Fitting an antibody to the helix ends of a carrier domain

A small protein offers an antibody little hydrophobic surface, and here the few leucines at the site lie among charged side chains, hydroxyls and exposed backbone. A binder has to cover the former while compensating the latter for the water they lose. The target is a carrier domain-containing protein from Pseudomonadota, possibly a single domain of it, and the binder is an antibody Fv. All the structures and binding outcomes described here are computed, and none is measured.

The target sequence: MSRDTLRDTVTDAILAVAPEADLDALPPGRPWREQLEIDSFDFLNILVDLEKRLGVSVPESDYHELETLQGLLDYLERRLTG

The starting Fv: VH: QVQLQESGPGLVKPSETLSLTCTVSGFSVNEYAWHWVRQAPGKGLEWLGVILSNGRTEYNTPFTSRLTISVDTSKNQFSLKLSSVTAADTAVYYCARIYDGFLDHWGQGTLVTVSS VL: EIVLTQSPDFQSVTPKEKVTITCRASQSVDDNLHWYQQKPDQSPKLLIKHASTLASGIPSRFSGSGSGTDFTLTINSLEAEDAATYYCQQQDLFLITFGQGTKLEIK

This is the structural model for those sequences.
């Protein structure tokens, strides 16, 4: 339940910036920004949107953890739990 | 300046539905996650549930069959309905916003008494 | 579900004393443990965030420490206005848990 809620939230934030993305076709262990052609500006907007949705601010030093969709979800779950 | 304010009837009869509204100022209610917390007289804080900006809700386990949290974007409000109340539901009810793992903004609280 | 257990439930204290309140989590919460102060007829007020970071406007006599499962709130040189109930809190995804509370009264 809560993990599904997190996944839906992340999906919504990505689709708000890249509405034509097919996240179901995206391999979870592959670089998601390259697959979806998301530039650095869009990436930052997604992180701002996620901060507003989840109350989690991602420092630039952590961006390397967000290269895959699974990495993004694991990172956010860690920040929301411990 | 962010402010949260609870409103609703202070007296509810047993078996009826407790209904409260939180009015949000300074933020849009369709941003962030919004929580309800209650406190029975002389007792500790008890988390009830949360609503996210996408409308999804998560409820504390004892309340899953009785609790509904909803949002009204046009009035910048979110609401709580608790059905089939008993005297055990008498409490001060708080609305709050979560940020960075903690509840950084709280309403002032409103007492709801369940009594005949 | 993560359970937070505070100790003591109640303590009667003298002004100027050092007071220590503990919170134990049933499983590790890293540093995601927060402390609130609640005075009678008031909303809870954030005191310490992330185990040890003092919230804005909170006097330096308050401090927090701990990581994992064992956390401590310390009040160095207690003042009369510190009579209140103190709660620890954690977040597990979207679920919130509070400790049962510790009430401090001034002798």
């Amino acid at each position: 339940m809560s993990r599904d809620t997190l996944r839906d939230t992340v999906t919504d934030a990505i689709l708000a910036v890249a509405p034509e993305a097919d996240l179901d076709a995206l391999p979870p262990g592959r670089p998601w920004r390259e697959q979806l052609e998301i530039d650095s500006f869009d990436f930052l907007n997604i992180l701002v949107d996620l901060e507003k949705r989840l109350g989690v601010s991602v420092p630039e030093s952590d961006y390397h953890e967000l290269e895959t969709l699974q990495g993004l979800l694991d990172y956010l779950e860690r920040r929301l739990t411990g | 300046q962010v402010q949260l304010q609870e409103s609703g009837p202070g007296l509810v009869k047993p078996s009826e539905t407790l209904s409260l509204t939180c009015t949000v100022s300074g933020f849009s209610v369709n941003e962030y996650a919004w929580h309800w917390v209650r406190q029975a007289p002389g007792k500790g804080l008890e988390w009830l549930g949360v609503i996210l900006s996408n409308g999804r809700t998560e409820y504390n386990t004892p309340f899953t069959s009785r609790l509904t949290i909803s949002v009204d974007t046009s009035k910048n409000q979110f609401s709580l309905k608790l059905s089939s109340v008993t005297a055990a539901d008498t409490a001060v009810y708080y609305c709050a916003r979560i940020y960075d793992g903690f509840l950084d903004h709280w309403g002032q609280g409103t007492l709801v008494t369940v009594s005949s | 579900e993560i359970v937070l257990t505070q100790s003591p439930d109640f303590q009667s204290v003298t002004p100027k004393e050092k007071v220590t309140i503990t919170c134990r989590a049933s499983q590790s919460v890293d540093d995601n443990l927060h402390w609130y102060q609640q005075k009678p007829d008031q909303s809870p007020k954030l005191l310490i965030k992330h185990a040890s970071t003092l919230a804005s406007g909170i006097p330096s006599r308050f401090s927090g420490s701990g990581s994992g499962t064992d956390f401590t709130l310390t009040i160095n040189s207690l003042e009369a206005e510190d009579a209140a109930t103190y709660y620890c809190q954690q977040q597990d995804l979207f679920l919130i848990t509070f400790g049962q509370g510790t009430k401090l009264e001034i002798k």

Numbering runs sequentially along each chain, not by an antibody scheme. Binder residues carry VH or VL, and all others belong to the target. The site joins the N-terminal helix around S2 and T5, a helix end and loop from E51 to S57, and the C-terminal stretch from E77 to G82. Each round makes a change to the incumbent, the best design so far, and is judged against it.

Round 1 tries VH D100->N in CDR-H3, where the aspartate makes a backbone-to-backbone hydrogen bond with target G55. The variant underperforms in silico and is set aside. It cannot be placed reliably on the target, and since asparagine could make the same backbone bond, that contact does not explain the loss.

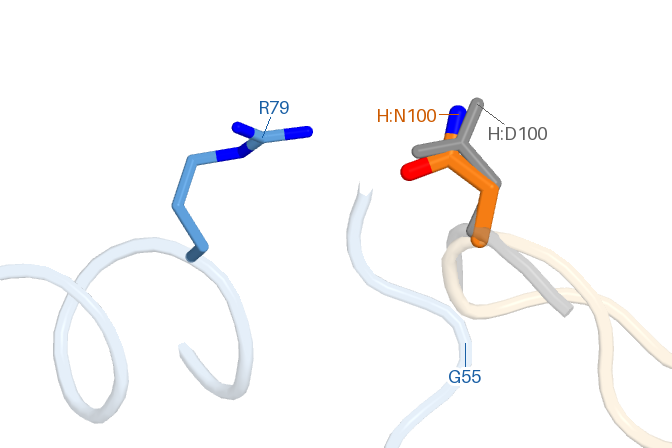
VH D100->N beside target G55 and R79, with the old side chain gray, the new one orange and target residues blue, as in all the close-ups. Dashes in these pictures mark polar contacts in a single prediction; the text follows the consensus of the predictions, so the two can differ.

Round 2 makes VH E58->D in CDR-H2. The glutamate lies against M1 and S2 and hydrogen bonds to S2 and T5. Predicted affinity falls, and the binding geometry becomes uncertain. Aspartate keeps the charge but is a methylene shorter, so it may not reach those partners.

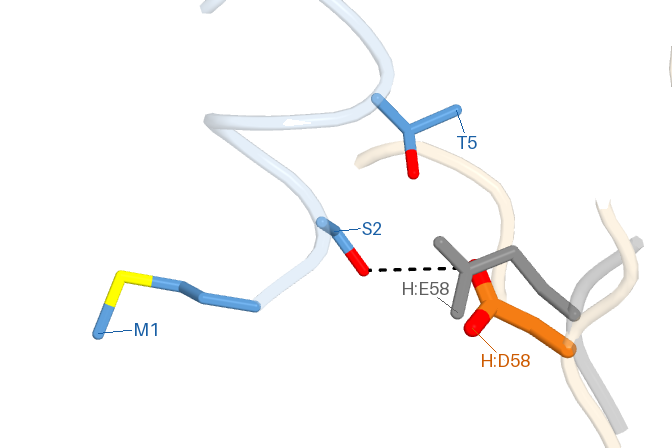
VH E58->D with target M1, S2 and T5.

Round 3 moves to CDR-L3 with VL D92->L, replacing an aspartate that only grazes L80 and T81. The predicted effect is negative. No dependable pose emerges, but the position may face mostly solvent, where a leucine would gain little from having L80 nearby.

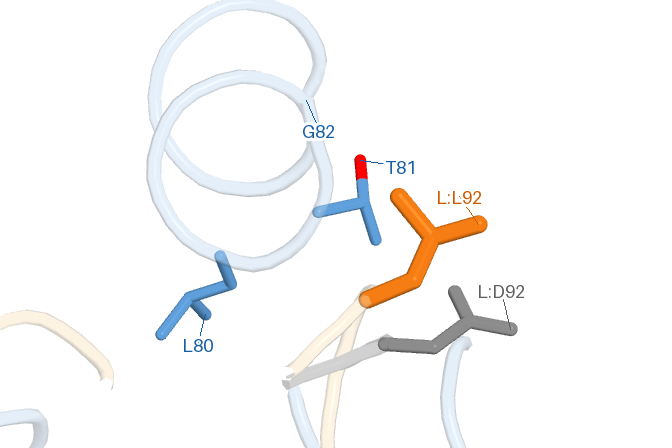
VL D92->L near target L80, T81 and G82.

In round 4 the change is VL F94->M, also in CDR-L3. The ring rests against S2, T5, L6 and L54, spanning two target helices. This is predicted to be damaging, and the complex is left poorly defined. Methionine is hydrophobic too, but its flexible chain probably cannot stand in for a broad, rigid ring.

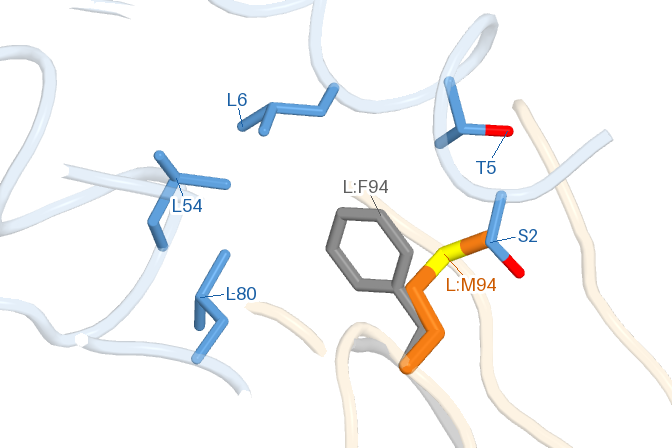
VL F94->M among target S2, T5, L6, L54 and L80.

Round 5 tests VL Q91->T, at a CDR-L3 glutamine in marginal contact with L80 and T81. The variant underperforms in silico, so the starting Fv remains the incumbent. There is no trustworthy pose to inspect, though a short, branched side chain may support the loop less well.

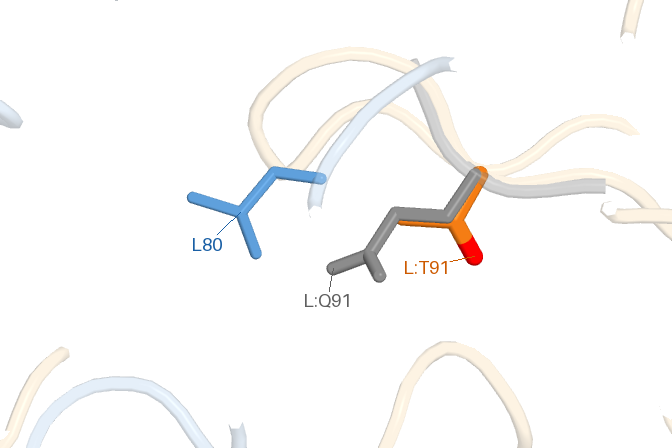
VL Q91->T next to target L80.

Round 6 brings VH R56->K in CDR-H2. The arginine leans on T5, hydrogen bonds to it and forms a salt bridge with D8. Predicted affinity rises, and this becomes the incumbent. Lysine gives up the hydrogen bond, keeps the salt bridge and lies against both T5 and D8. Its slimmer tip may settle more easily along the helix while supplying the same charge.

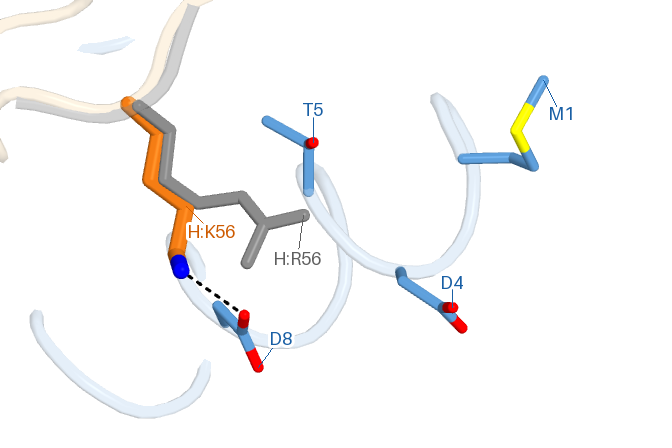
VH R56->K with target M1, D4, T5 and D8.

Round 7 introduces VH A33->V in CDR-H1, where the alanine just brushes R53. The change is predicted to be advantageous and is carried forward. Valine reaches L54, and across the interface VL Q91 now settles against L80. The added methyl groups plausibly fill spare room over the target leucine and seat the Fv more closely.

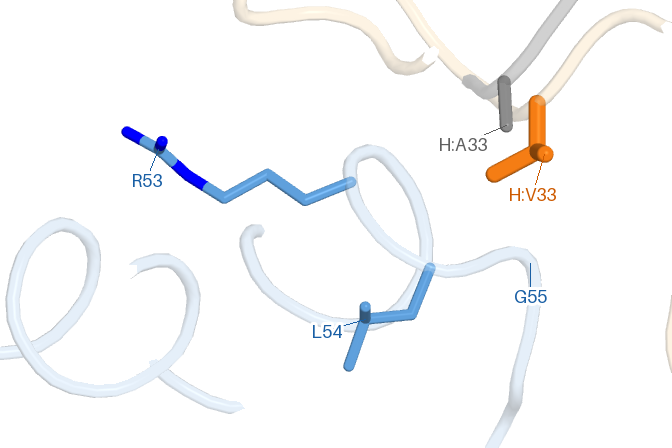
VH A33->V beside target R53, L54 and G55.

Round 8 tries VH Y99->N in CDR-H3. The tyrosine hydrogen bonds to E51 and covers both E51 and G55. Here the predicted effect is negative. Asparagine retains only a glancing contact with G55, apparently being too short to replace either the ring's surface or the bond to E51.

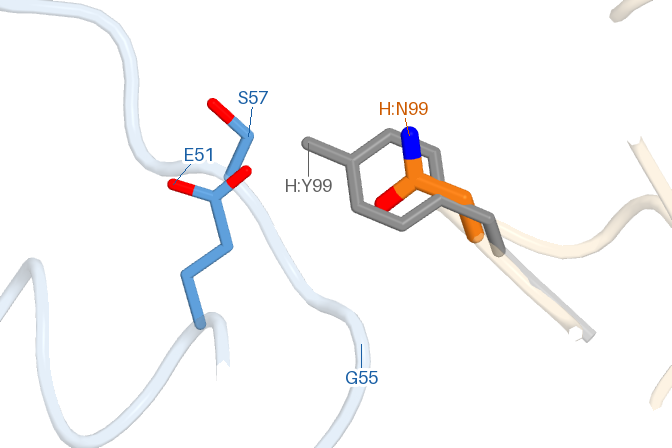
VH Y99->N with target E51, G55 and S57.

In round 9, VH S53->T adds a methyl group to a CDR-H2 serine that scarcely meets target R53. Predicted affinity falls sharply, and no reliable binding mode is found. So faint a contact does not account for this, although branching could crowd the loop or its neighbors.

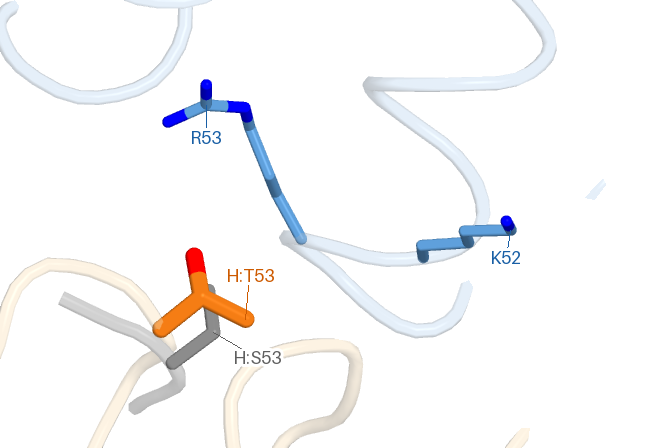
VH S53->T near target K52 and R53.

Round 10 makes VL F94->H. In the incumbent, the phenylalanine touches L80 as well as S2, T5, L6 and L54. The variant underperforms badly in silico, with its placement unresolved. Histidine is flat but smaller and more polar. Taken with the methionine result, this suggests that the leucine patch needs both the shape and the hydrophobicity of a phenyl ring.

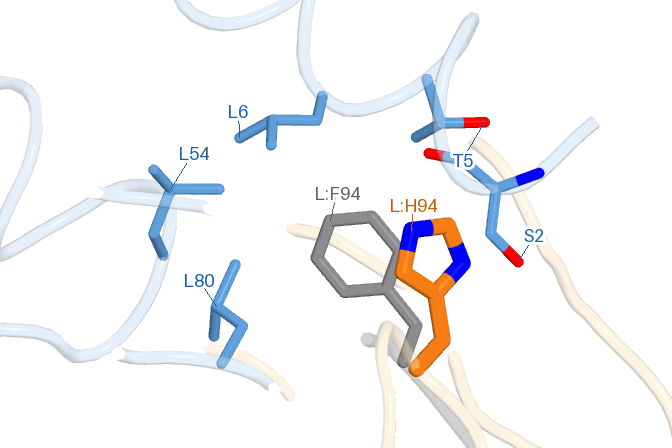
VL F94->H among target S2, T5, L6, L54 and L80.

Round 11 tests VL Q91->G, at the glutamine that now rests on L80. The change is predicted to be severely damaging. The model gives no firm pose, but glycine would remove the side chain's packing and could also loosen CDR-L3.

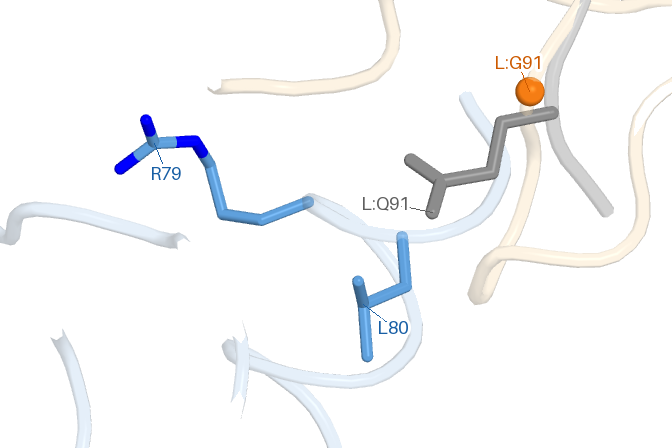
VL Q91->G beside target R79 and L80.

Round 12 stays there with VL Q91->I, exchanging the glutamine against L80 for a hydrophobic residue. The predicted effect is strongly negative, and the docking is uncertain. Threonine, glycine and isoleucine all lack glutamine's reach and its amide, either of which may be what this position requires.

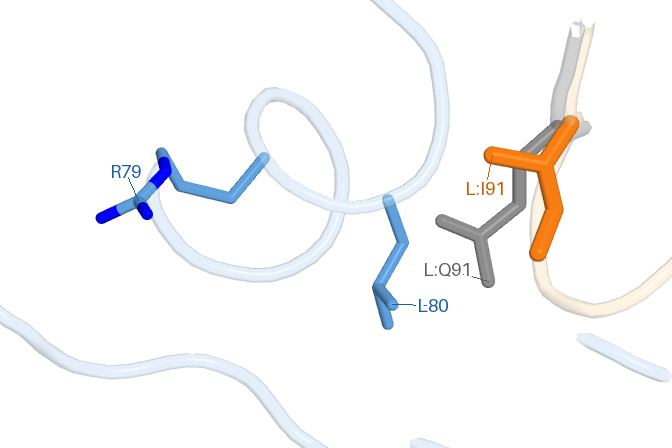
VL Q91->I beside target R79 and L80.

Round 13 brings VL L93->G. This CDR-L3 leucine contacts S2, R3, E77 and T81, and its backbone hydrogen bonds to that of L80. Predicted affinity falls steeply, leaving no convincing complex. The leucine bridges the target's terminal helices, and glycine presumably loses that bridge while making the bonded backbone more mobile.

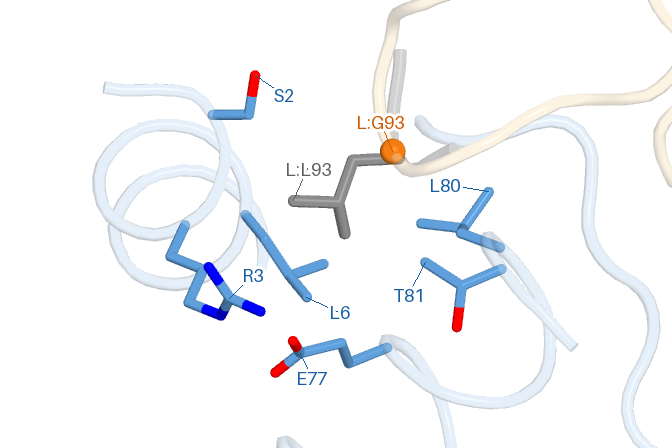
VL L93->G with target S2, R3, L6, E77, L80 and T81.

In round 14 the change is VL D30->H in CDR-L1, where the aspartate sits against the terminal G82. It is predicted to be tolerated, with about the same performance, and the incumbent keeps its aspartate. Histidine makes the same contact, which suggests that this edge of the site is not very selective.

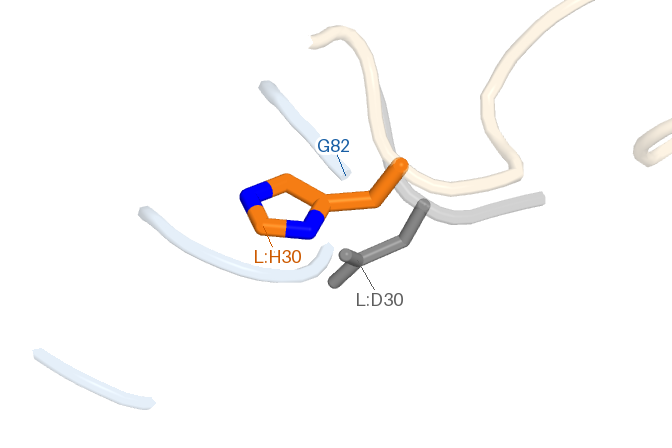
VL D30->H next to target G82.

Round 15 tries VL L95->S, at a CDR-L3 leucine that only skims S2. The variant outperforms the incumbent in silico and replaces it. Serine has no persistent contact with the target, but VH D100 gains a hydrogen bond to the backbone of S57. The benefit therefore looks indirect, perhaps a small adjustment in how the loops sit, and the contacts do not establish its cause.

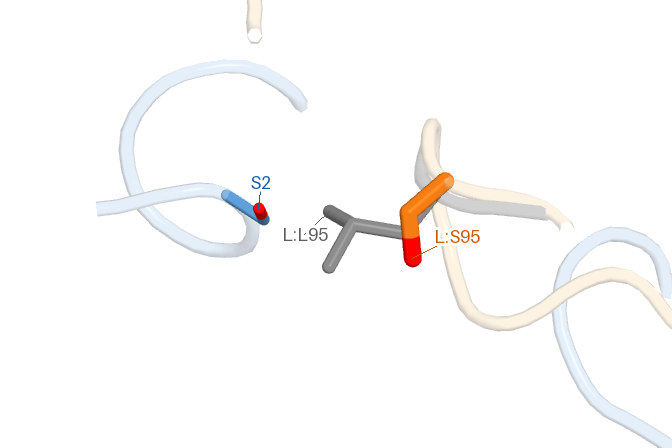
VL L95->S near target S2.

Round 16 applies VH D100->N to this incumbent. The aspartate has its backbone bond to G55, hydrogen bonds to the backbone and side chain of S57, and a salt bridge with R79. The predicted effect is positive, and the change is kept. Asparagine preserves the G55 and S57 bonds and meets R79 with a hydrogen bond, while VH Y32 picks up contact with E51. The same change underperforms in round 1, so its value depends on the background. Possibly the loop now sits closely enough that a neutral amide, cheaper to desolvate, is preferable, but no variant shows which intervening change makes the difference.

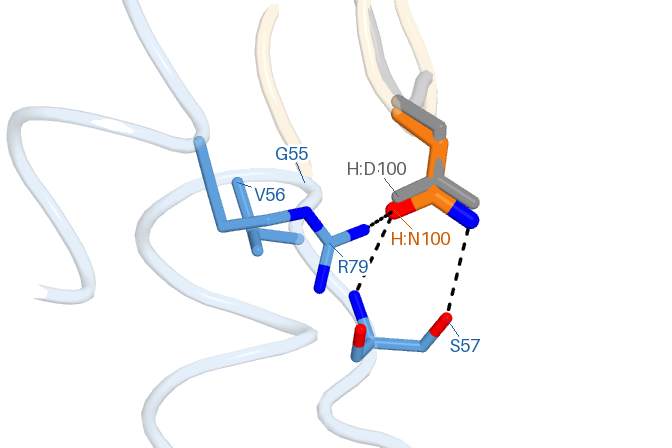
VH D100->N with target G55, V56, S57 and R79.

Round 17 applies VL L93->G to the new incumbent, where the leucine contacts S2 and T81 and retains its backbone bond to L80. This is predicted to be highly damaging, and the pose cannot be pinned down. The leucine's bulk, or its restraint on the backbone, seems to matter in both backgrounds.

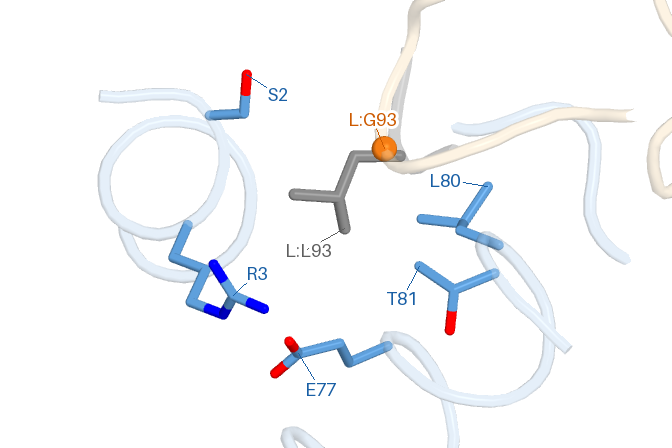
VL L93->G with target S2, R3, E77, L80 and T81.

Round 18 makes VH E58->H, at a glutamate whose contact is now a hydrogen bond to S2. Predicted affinity falls a long way, with no credible placement, and the incumbent stands. As neither aspartate nor histidine substitutes, the position probably needs a carboxylate held at glutamate's length.

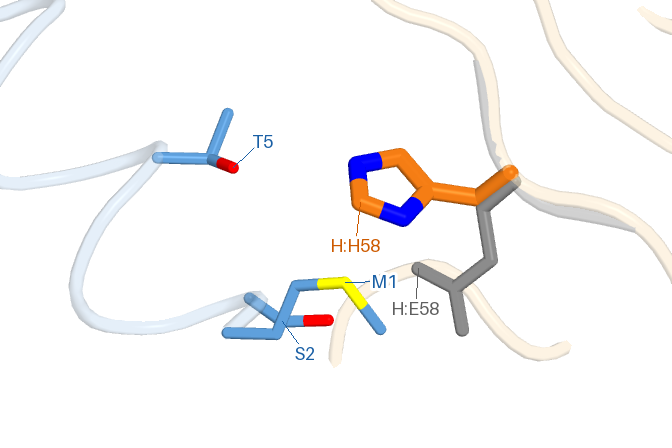
VH E58->H with target M1, S2 and T5.

The best design overall is the one from round 16, carrying VH A33->V/R56->K/D100->N and VL L95->S. It outperforms the starting Fv in silico by a wide margin, and its interface is modelled with confidence.

Its sequence: VH: QVQLQESGPGLVKPSETLSLTCTVSGFSVNEYVWHWVRQAPGKGLEWLGVILSNGKTEYNTPFTSRLTISVDTSKNQFSLKLSSVTAADTAVYYCARIYNGFLDHWGQGTLVTVSS VL: EIVLTQSPDFQSVTPKEKVTITCRASQSVDDNLHWYQQKPDQSPKLLIKHASTLASGIPSRFSGSGSGTDFTLTINSLEAEDAATYYCQQQDLFSITFGQGTKLEIK

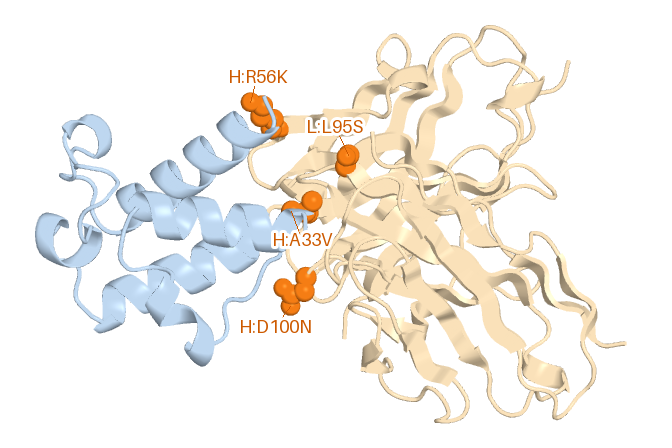
The whole final complex, with the target pale blue, the binder pale orange and the side chains that differ from the start as orange spheres.

The predictions favor a closely fitted hydrophobic center. VL F94 supplies a nonpolar ring over S2, T5, L54 and L80, and VH V33 adds a small branched side chain against L54. VL L93 spans S2 and T81 while bonding to the L80 backbone, and VL Q91 lays a long, polar-tipped side chain against L80.

Around that center they favor polar groups with enough reach: VH E58 for S2, the tyrosine VH Y99 for E51 and, in this background, the amide of VH N100 by S57 and R79. VH E31 and VH Y32 engage K52, and VL N32 bonds to the T81 backbone, though these three go untested. Lysine is preferred to arginine at VH 56 and serine to leucine at VL 95, although neither is among the final design's steady contacts, and VL 30 accepts aspartate or histidine.

The predictions argue against glycine at VL 91 or VL 93, shorter side chains at VH 58 or VH 99, and a flexible or polar replacement for VL F94. They also disfavor adding hydrophobic residues at VL 91 or VL 92 merely because a target leucine is close, and even one extra methyl on VH S53. Against this target, light contact does not mean that a position is free to change.